# Editing a nanobody against a bacterial cupin

The target is a bacterial protein containing a cupin type-2 domain, and the sequence used here may be just one domain of it.

Target sequence: MTKEEFSKIDKFGVCEPNEAFAKYFIGQSFLKPLTDTKKGEFPIFNVTFEPGCRNNWHVHHAMKGGGQVLICTAGNGWYQEWGKEAVSMEAGSIVVIPANVKHWHGAKKDSWFSHITFEPAGEGTSNEWLEPVSDEEYGKLGE

Starting nanobody (VHH): EVQLVESGGGVVQPGGSLRLSCVASRITYKLGLMAWYRQTPGNQRDWLATIERRGVTNYADSVKGRFTVSRDNAKNTVYLQMNSLRPEDTALYYCRDAERDYWGQGTLVTVSS

Predicted starting complex, target first:
Amino acid sequence: MTKEEFSKIDKFGVCEPNEAFAKYFIGQSFLKPLTDTKKGEFPIFNVTFEPGCRNNWHVHHAMKGGGQVLICTAGNGWYQEWGKEAVSMEAGSIVVIPANVKHWHGAKKDSWFSHITFEPAGEGTSNEWLEPVSDEEYGKLGE
Amino acid sequence: EVQLVESGGGVVQPGGSLRLSCVASRITYKLGLMAWYRQTPGNQRDWLATIERRGVTNYADSVKGRFTVSRDNAKNTVYLQMNSLRPEDTALYYCRDAERDYWGQGTLVTVSS
């Protein structure tokens, strides 16, 4: 399935290559701002992953609040917290990721995956990118 | 609410250097993963460089070796050092907090004889 074909399935659309974050992904991802922060709107993104694409392990740090919300809009993906089993995501799936939790997410090996994301309000927030999710570890996951 | 403010743009001769700065409008806002872009009239913004909070950097091939991104977390500021400037580097330069999609207003760099 091509990017253009998947864009017709994902109602929020697929946009530009995620160049600024490319170092923290295995595979190709795309980032589309859904709101206009120049107008003071709260930042919301649609993020799209090609089959097999996933981000590195990472943490959304906060002293209070924070974290990350994922809402799958199309395709099939994985979410995994460090030390826990991976969880499947499909259209309509919502994952609320607590601050200070090491996690990753991405597409399943044979599927595109898109999700809306935003960071809940928090104090002392920062993001930390860690090691890649190796092909070996990723390959242990099922369908 | 939060604005990023670029400065340091100007007119420079080919082969010259400029240092751009980017600071958040609020002192309590900590800069996240920061990136520099540039834009010429009628074109999309081009990604140039990224710097993590911890100082790890990445560059587009078009500027690697000539541009250096750095940051001073104590001053809540990110910098773009541009060396060996060429006429094709003439553009409006933007900083971005890529984690939150906050952009500055841009600072104009003109490279001309």

The site on the target includes helical residues E19 to A22, T37 and K38; strand residues L31, P33, F45 and S126 to W129; and loop residues such as K23, Y24, E119 and T125. Numbering is sequential along each chain and follows no antibody scheme.

All structures and outcomes come from a prediction model's assessment of the interface, and none is measured. Each candidate is made from, and compared with, the working design: the best so far, beginning with the starting nanobody. Edited positions always belong to the binder.

## R to Y at position 100

R100 in CDR3 hydrogen-bonds to the target's T125, including its backbone. Can an aromatic side chain take its place?

The candidate is predicted to bind more weakly, and the edit is dropped. The model cannot place it reliably, so its contacts are unknown. Arginine's flexible reach and positive charge may matter here.

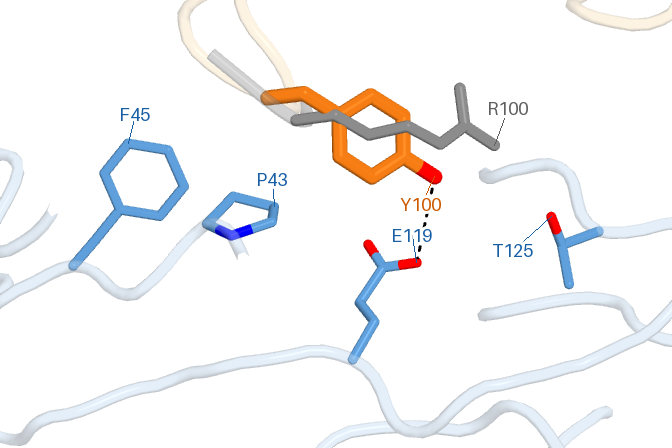
R to Y at position 100 near target P43, F45, E119 and T125, with the old side chain gray, the new one orange and target residues blue. Each close-up shows one of several predicted models, with close polar atoms joined by dashes; only those that persist from model to model count as bonds in the text.

## G to D at position 32

G32 in CDR1 makes no lasting contact with the target. What does adding an acidic side chain do?

The calculation strongly favors it, and D32 enters the working design. The aspartate rests against target S126 and N127 and hydrogen-bonds to the N127 backbone. Binder K30 also gains a backbone-to-backbone hydrogen bond with target T125 and contact with S126, while binder R53 leaves S126. A short hydrogen-bond acceptor probably helps secure CDR1 along this strand.

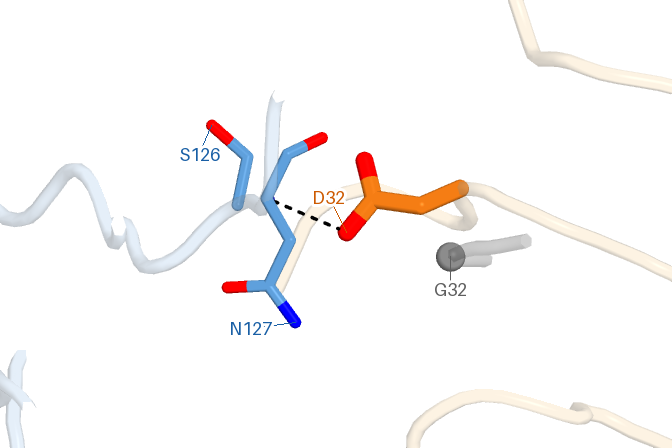
G to D at position 32, with target S126 and N127.

## Y to S at position 102

Y102 in CDR3 lies against the target's T37. Is a small serine enough?

This edit is expected to reduce affinity and is not kept. S102 has no persistent contact, and binder R100 loses a salt bridge it has in the working design, to target E119. Serine seems too short to replace the ring's packing.

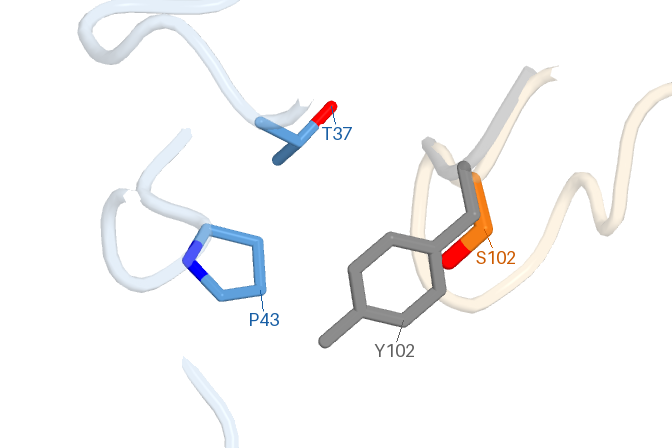
Y to S at position 102, with target T37 and P43.

## Y to R at position 29 and L to I at position 33

In CDR1, Y29 touches target T125, and L33 sits against target F21 and Y24. How do arginine and isoleucine fare together?

The pair is inferior by the score and is discarded. R29 forms a salt bridge with target E119 and a hydrogen bond to T125, while I33 keeps leucine's partners. However, binder K30 loses its backbone bond and binder D32 its packing. The loop may have shifted, though neither edit can be blamed alone.

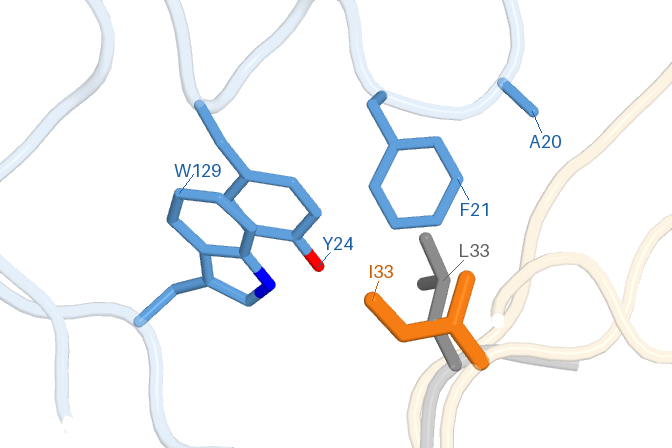
L to I at position 33, with target A20, F21, Y24 and W129.

## E to Y at position 52

E52 in CDR2 forms a salt bridge with target K23, and both touches and hydrogen-bonds to target Y24. Would tyrosine suit these neighbors?

Predicted binding is much weaker, so E52 stays. No dependable pose emerges. Losing the carboxylate, adding a bulky ring, or both could be responsible.

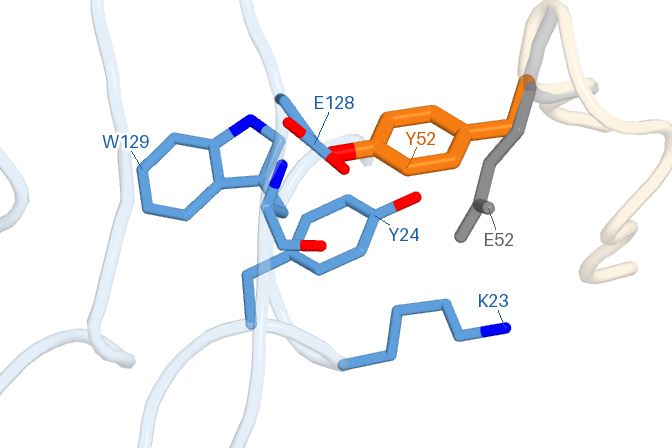
E to Y at position 52, laid onto the earlier design's pose, with target K23, Y24, E128 and W129.

## E to L at position 52

What if the same glutamate, with its links to target K23 and Y24, becomes a nonpolar leucine?

The calculation strongly disfavors this candidate, and it is set aside. L52 contacts target Y24 and W129 but cannot make glutamate's polar bonds. Binder D32 also loses its hydrogen bond to the target's N127 backbone. Taken with the tyrosine result, this suggests that position 52 prefers an acid to extra hydrophobic surface.

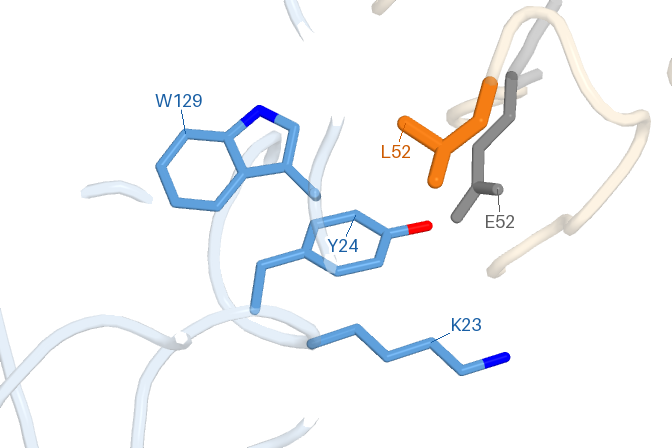
E to L at position 52, with target K23, Y24 and W129.

## T to S at position 50

T50 in CDR2 rests on the target's A20. Does it matter if its methyl group is removed?

The serine candidate is predicted to bind more weakly, and T50 remains. S50 only grazes A20, so the methyl probably supplies a useful nonpolar contact with this small helical residue.

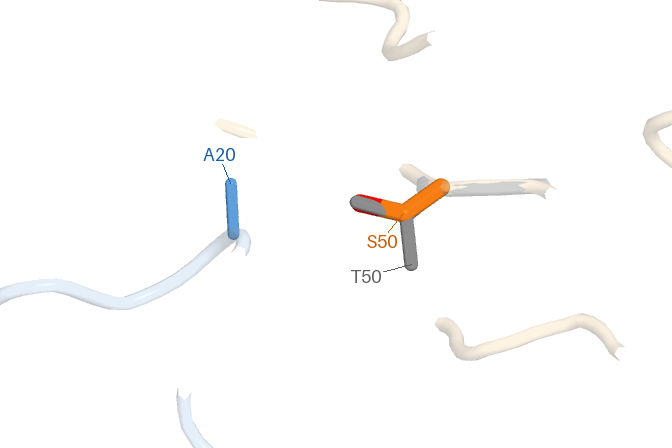
T to S at position 50, with target A20.

## D to T at position 32

D32 lies along target S126 and N127 and hydrogen-bonds to the N127 backbone. Can threonine, also short and polar, do the same job?

By the score, threonine is inferior, so aspartate is retained. T32 touches both residues but lacks the backbone hydrogen bond, and binder T50 loses its packing on target A20. Aspartate's advantage therefore seems to involve its hydrogen bonding as well as its size.

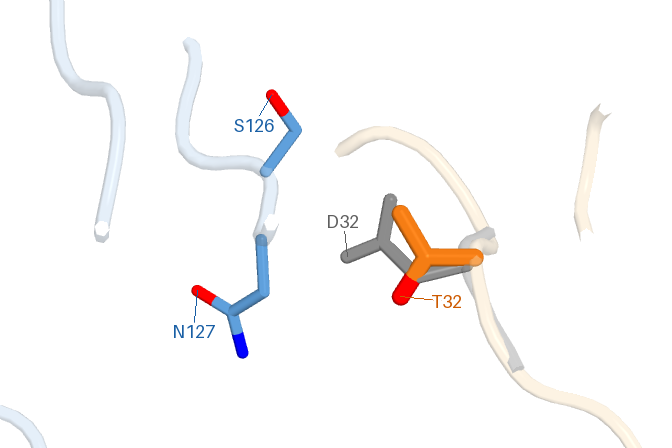
D to T at position 32, with target S126 and N127.

## D to Y at position 101

D101 in CDR3 sits against target P33 and F45, and its backbone hydrogen-bonds to target T37. How does an aromatic ring fare on this largely nonpolar patch?

Affinity is expected to fall, and the edit is not adopted. Y101 keeps the packing and adds target L31, but the bond to T37 disappears. The larger side chain may push the CDR3 backbone out of position.

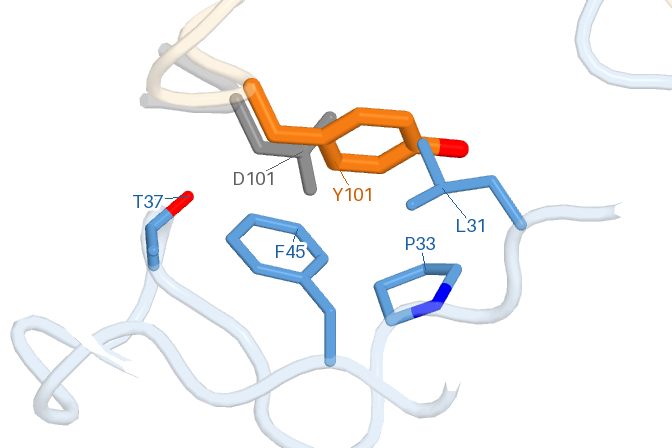
D to Y at position 101, with target L31, P33, T37 and F45.

## V to S at position 56

V56 in CDR2 only brushes the target's K23. What difference does a hydroxyl make?

The calculation rates the two designs about equally, and V56 stays. S56 hydrogen-bonds to K23, while binder T50 trades packing on target A20 for a bond to its backbone. A hydrogen bond to a flexible lysine may gain little over the bonds both partners could make with water.

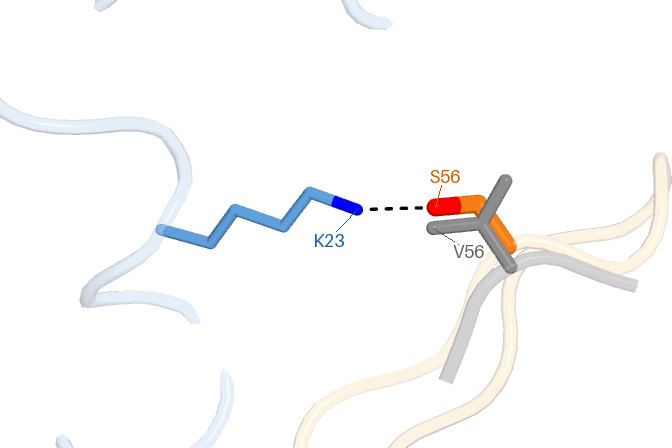
V to S at position 56, with target K23.

## L to Y at position 33 and Y to K at position 102

L33 contacts target F21 and Y24, and Y102 contacts target T37. What follows from putting a ring at the first position and a positive charge at the second?

This candidate is predicted to bind far more weakly and is discarded. Its pose is too uncertain to interpret. Crowding at position 33 and lost packing at 102 are both plausible, but their effects cannot be separated.

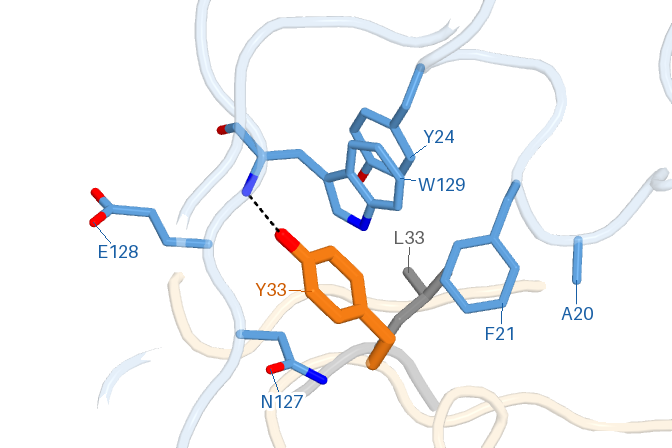
L to Y at position 33, with target A20, F21, Y24, N127, E128 and W129.

## E to V at position 99

E99 in CDR3 touches target F21 and N127 and hydrogen-bonds to N127 and W129, while lying near the like-charged target E119. How does an uncharged valine compare?

Valine is disfavored by the calculation, so E99 is kept. V99 makes only glancing contacts, and binder K30 loses its hold on target T125 and S126. Glutamate's reach and hydrogen bonds apparently outweigh any repulsion from E119.

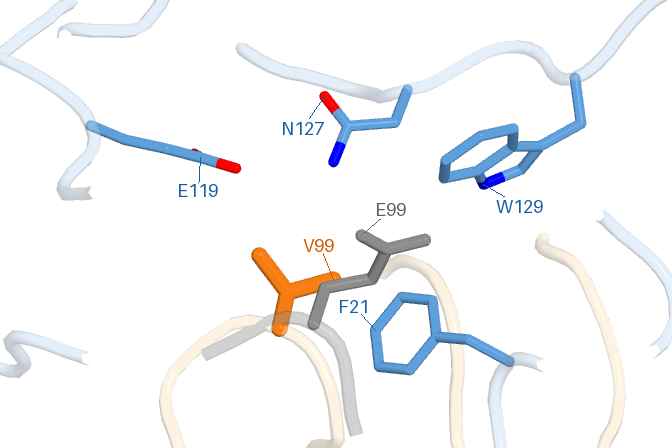
E to V at position 99, with target F21, E119, N127 and W129.

## T to Y at position 28

T28 in CDR1 makes only marginal contact with the target's G124. What happens with a much larger side chain there?

A large drop in affinity is expected, and the edit is rejected. The model finds no reliable pose, and threonine's slight contact does not explain the loss.

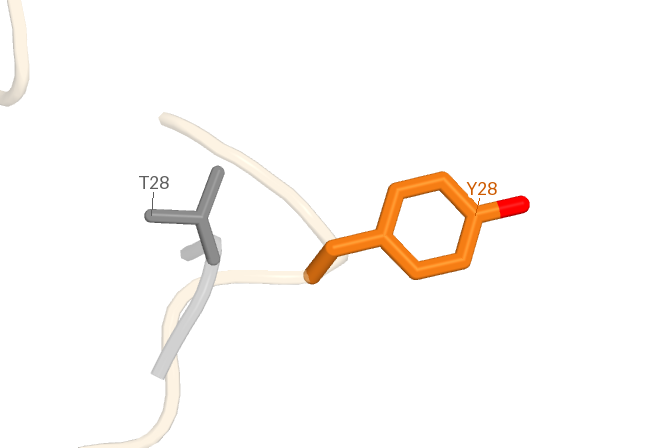
T to Y at position 28, laid onto the earlier design's pose, with no target residue close enough to be drawn.

## A to S at position 98

A98 in CDR3 sits against the target's F21. What is the effect of adding a hydroxyl?

The candidate is inferior by the score, leaving A98 in place. S98 still contacts F21, so the contacts offer no clear explanation. Placing a polar group against the ring without a hydrogen-bond partner may carry a cost.

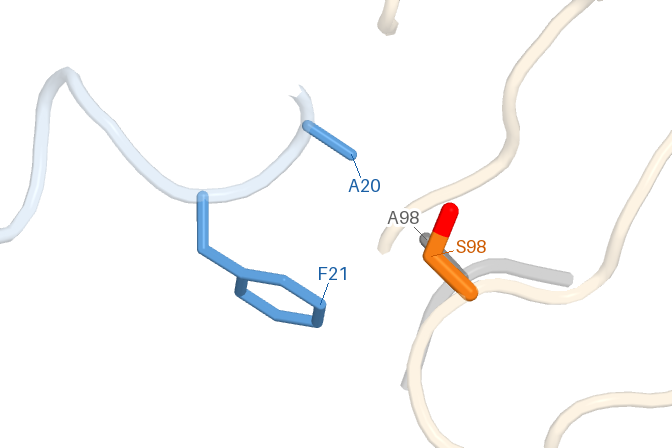
A to S at position 98, with target A20 and F21.

## R to T at position 100 and Y to R at position 102

R100 makes a salt bridge with target E119 and a hydrogen bond to target T125, while Y102 rests on target T37. Can the arginine move along CDR3, leaving threonine behind?

Weaker binding is predicted, and neither edit is kept. T100 only skims target T37, P43 and F45, and R102 hardly reaches T37. Both positions give up their earlier interactions, so either or both may contribute.

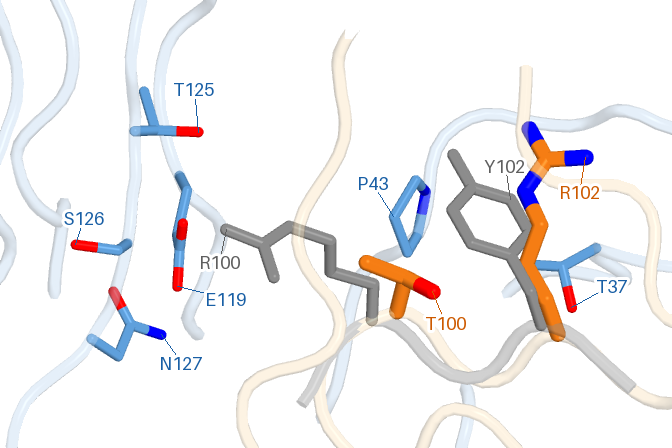
R to T at position 100 and Y to R at position 102, with target T37, P43, E119, T125, S126 and N127.

## N to W at position 58

N58 in CDR2 has only faint contact with the target's K23. How does tryptophan fare here?

This edit is expected to enhance affinity, and W58 joins the working design. It spreads over target A20, F21, K23 and Y24 and hydrogen-bonds to the E19 backbone. Binder R54 gains a bond to the target's W129 backbone, and binder V56 settles against K23. The broad indole ring, with its NH donor, probably suits this surface well enough to offset binder E52 losing its polar bonds to K23 and Y24.

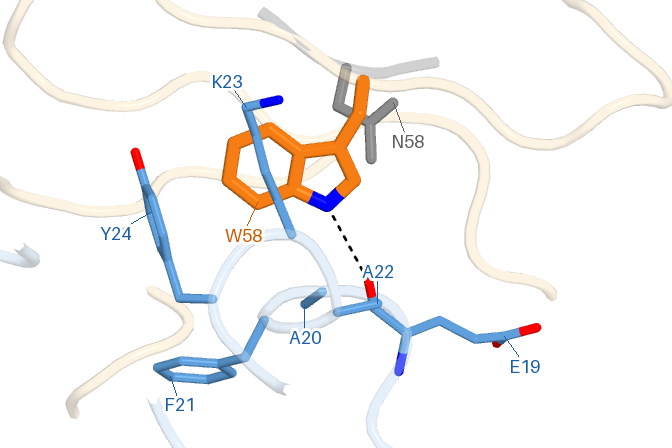
N to W at position 58, with target E19, A20, F21, A22, K23 and Y24.

## E to D at position 52 and D to N at position 101

E52 now simply rests against target Y24. D101 contacts target P33 and F45 and bonds to target T37 through its backbone. What comes of shortening the first acid and neutralizing the second?

The pair is superior by the score, and both edits are carried forward. D52 keeps the packing and restores a hydrogen bond to Y24, while N101 preserves aspartate's contacts. The shorter acid may fit better now that the binder carries W58, and a neutral amide may be easier to bury against P33 and F45. Neither edit is tested alone, so the credit cannot be assigned.

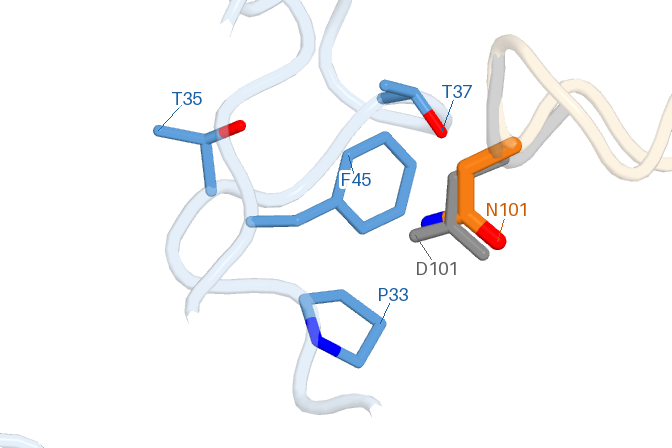
D to N at position 101, with target P33, T35, T37 and F45.

## Y to S at position 29 and D to L at position 32

Y29 touches target T125, and D32 lies against target S126 and N127, bonding to the latter's backbone. How does CDR1 respond to serine and leucine in their places?

The calculation heavily disfavors the pair, and the working design stands. S29 makes no stable contact, and L32 touches only S126. Binder K30 loses target T125 and S126, and binder L33 loses target W129. CDR1 appears to loosen from the strand, which fits the earlier results at position 32, though both edits may contribute.

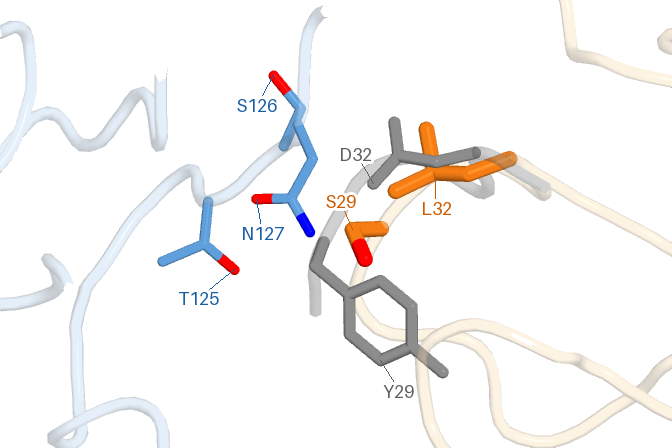
D to L at position 32 and Y to S at position 29, with target T125, S126 and N127.

## The final design

The best design overall carries G to D at position 32, E to D at 52, N to W at 58 and D to N at 101. It is predicted to bind much more tightly than the starting nanobody, and its interface is modelled with confidence.

Final sequence: EVQLVESGGGVVQPGGSLRLSCVASRITYKLDLMAWYRQTPGNQRDWLATIDRRGVTWYADSVKGRFTVSRDNAKNTVYLQMNSLRPEDTALYYCRDAERNYWGQGTLVTVSS

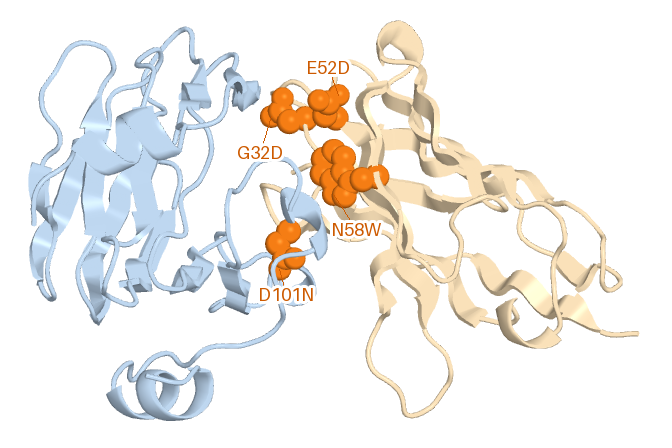
The whole final complex, with the target pale blue, the binder pale orange and side chains that differ from the start as orange spheres.

## What this target wants from a binder

Along the target's T125 to W129 stretch, the predictions favor well-placed hydrogen bonds. Binder D32 supplies a short acceptor for the N127 backbone, K30 pairs its backbone with T125, and E99 reaches N127 and W129. Nearby, binder R100 offers a long, positive side chain to target E119.

Over the target's E19 to Y24 surface, they favor a broad aromatic at binder position 58 and compact packing from L33, T50 and A98. Position 52 does best with an acid beside target Y24. At the target's P33, T37 and F45, they favor a small residue at binder position 101 that preserves the backbone bond, with tyrosine at 102.

The predictions argue against tyrosine at binder positions 28, 52, 100 and 101, leucine at 52, threonine at 32, valine at 99, and serine at 50, 98 and 102. They also caution against buying a new contact at the price of an established backbone hydrogen bond.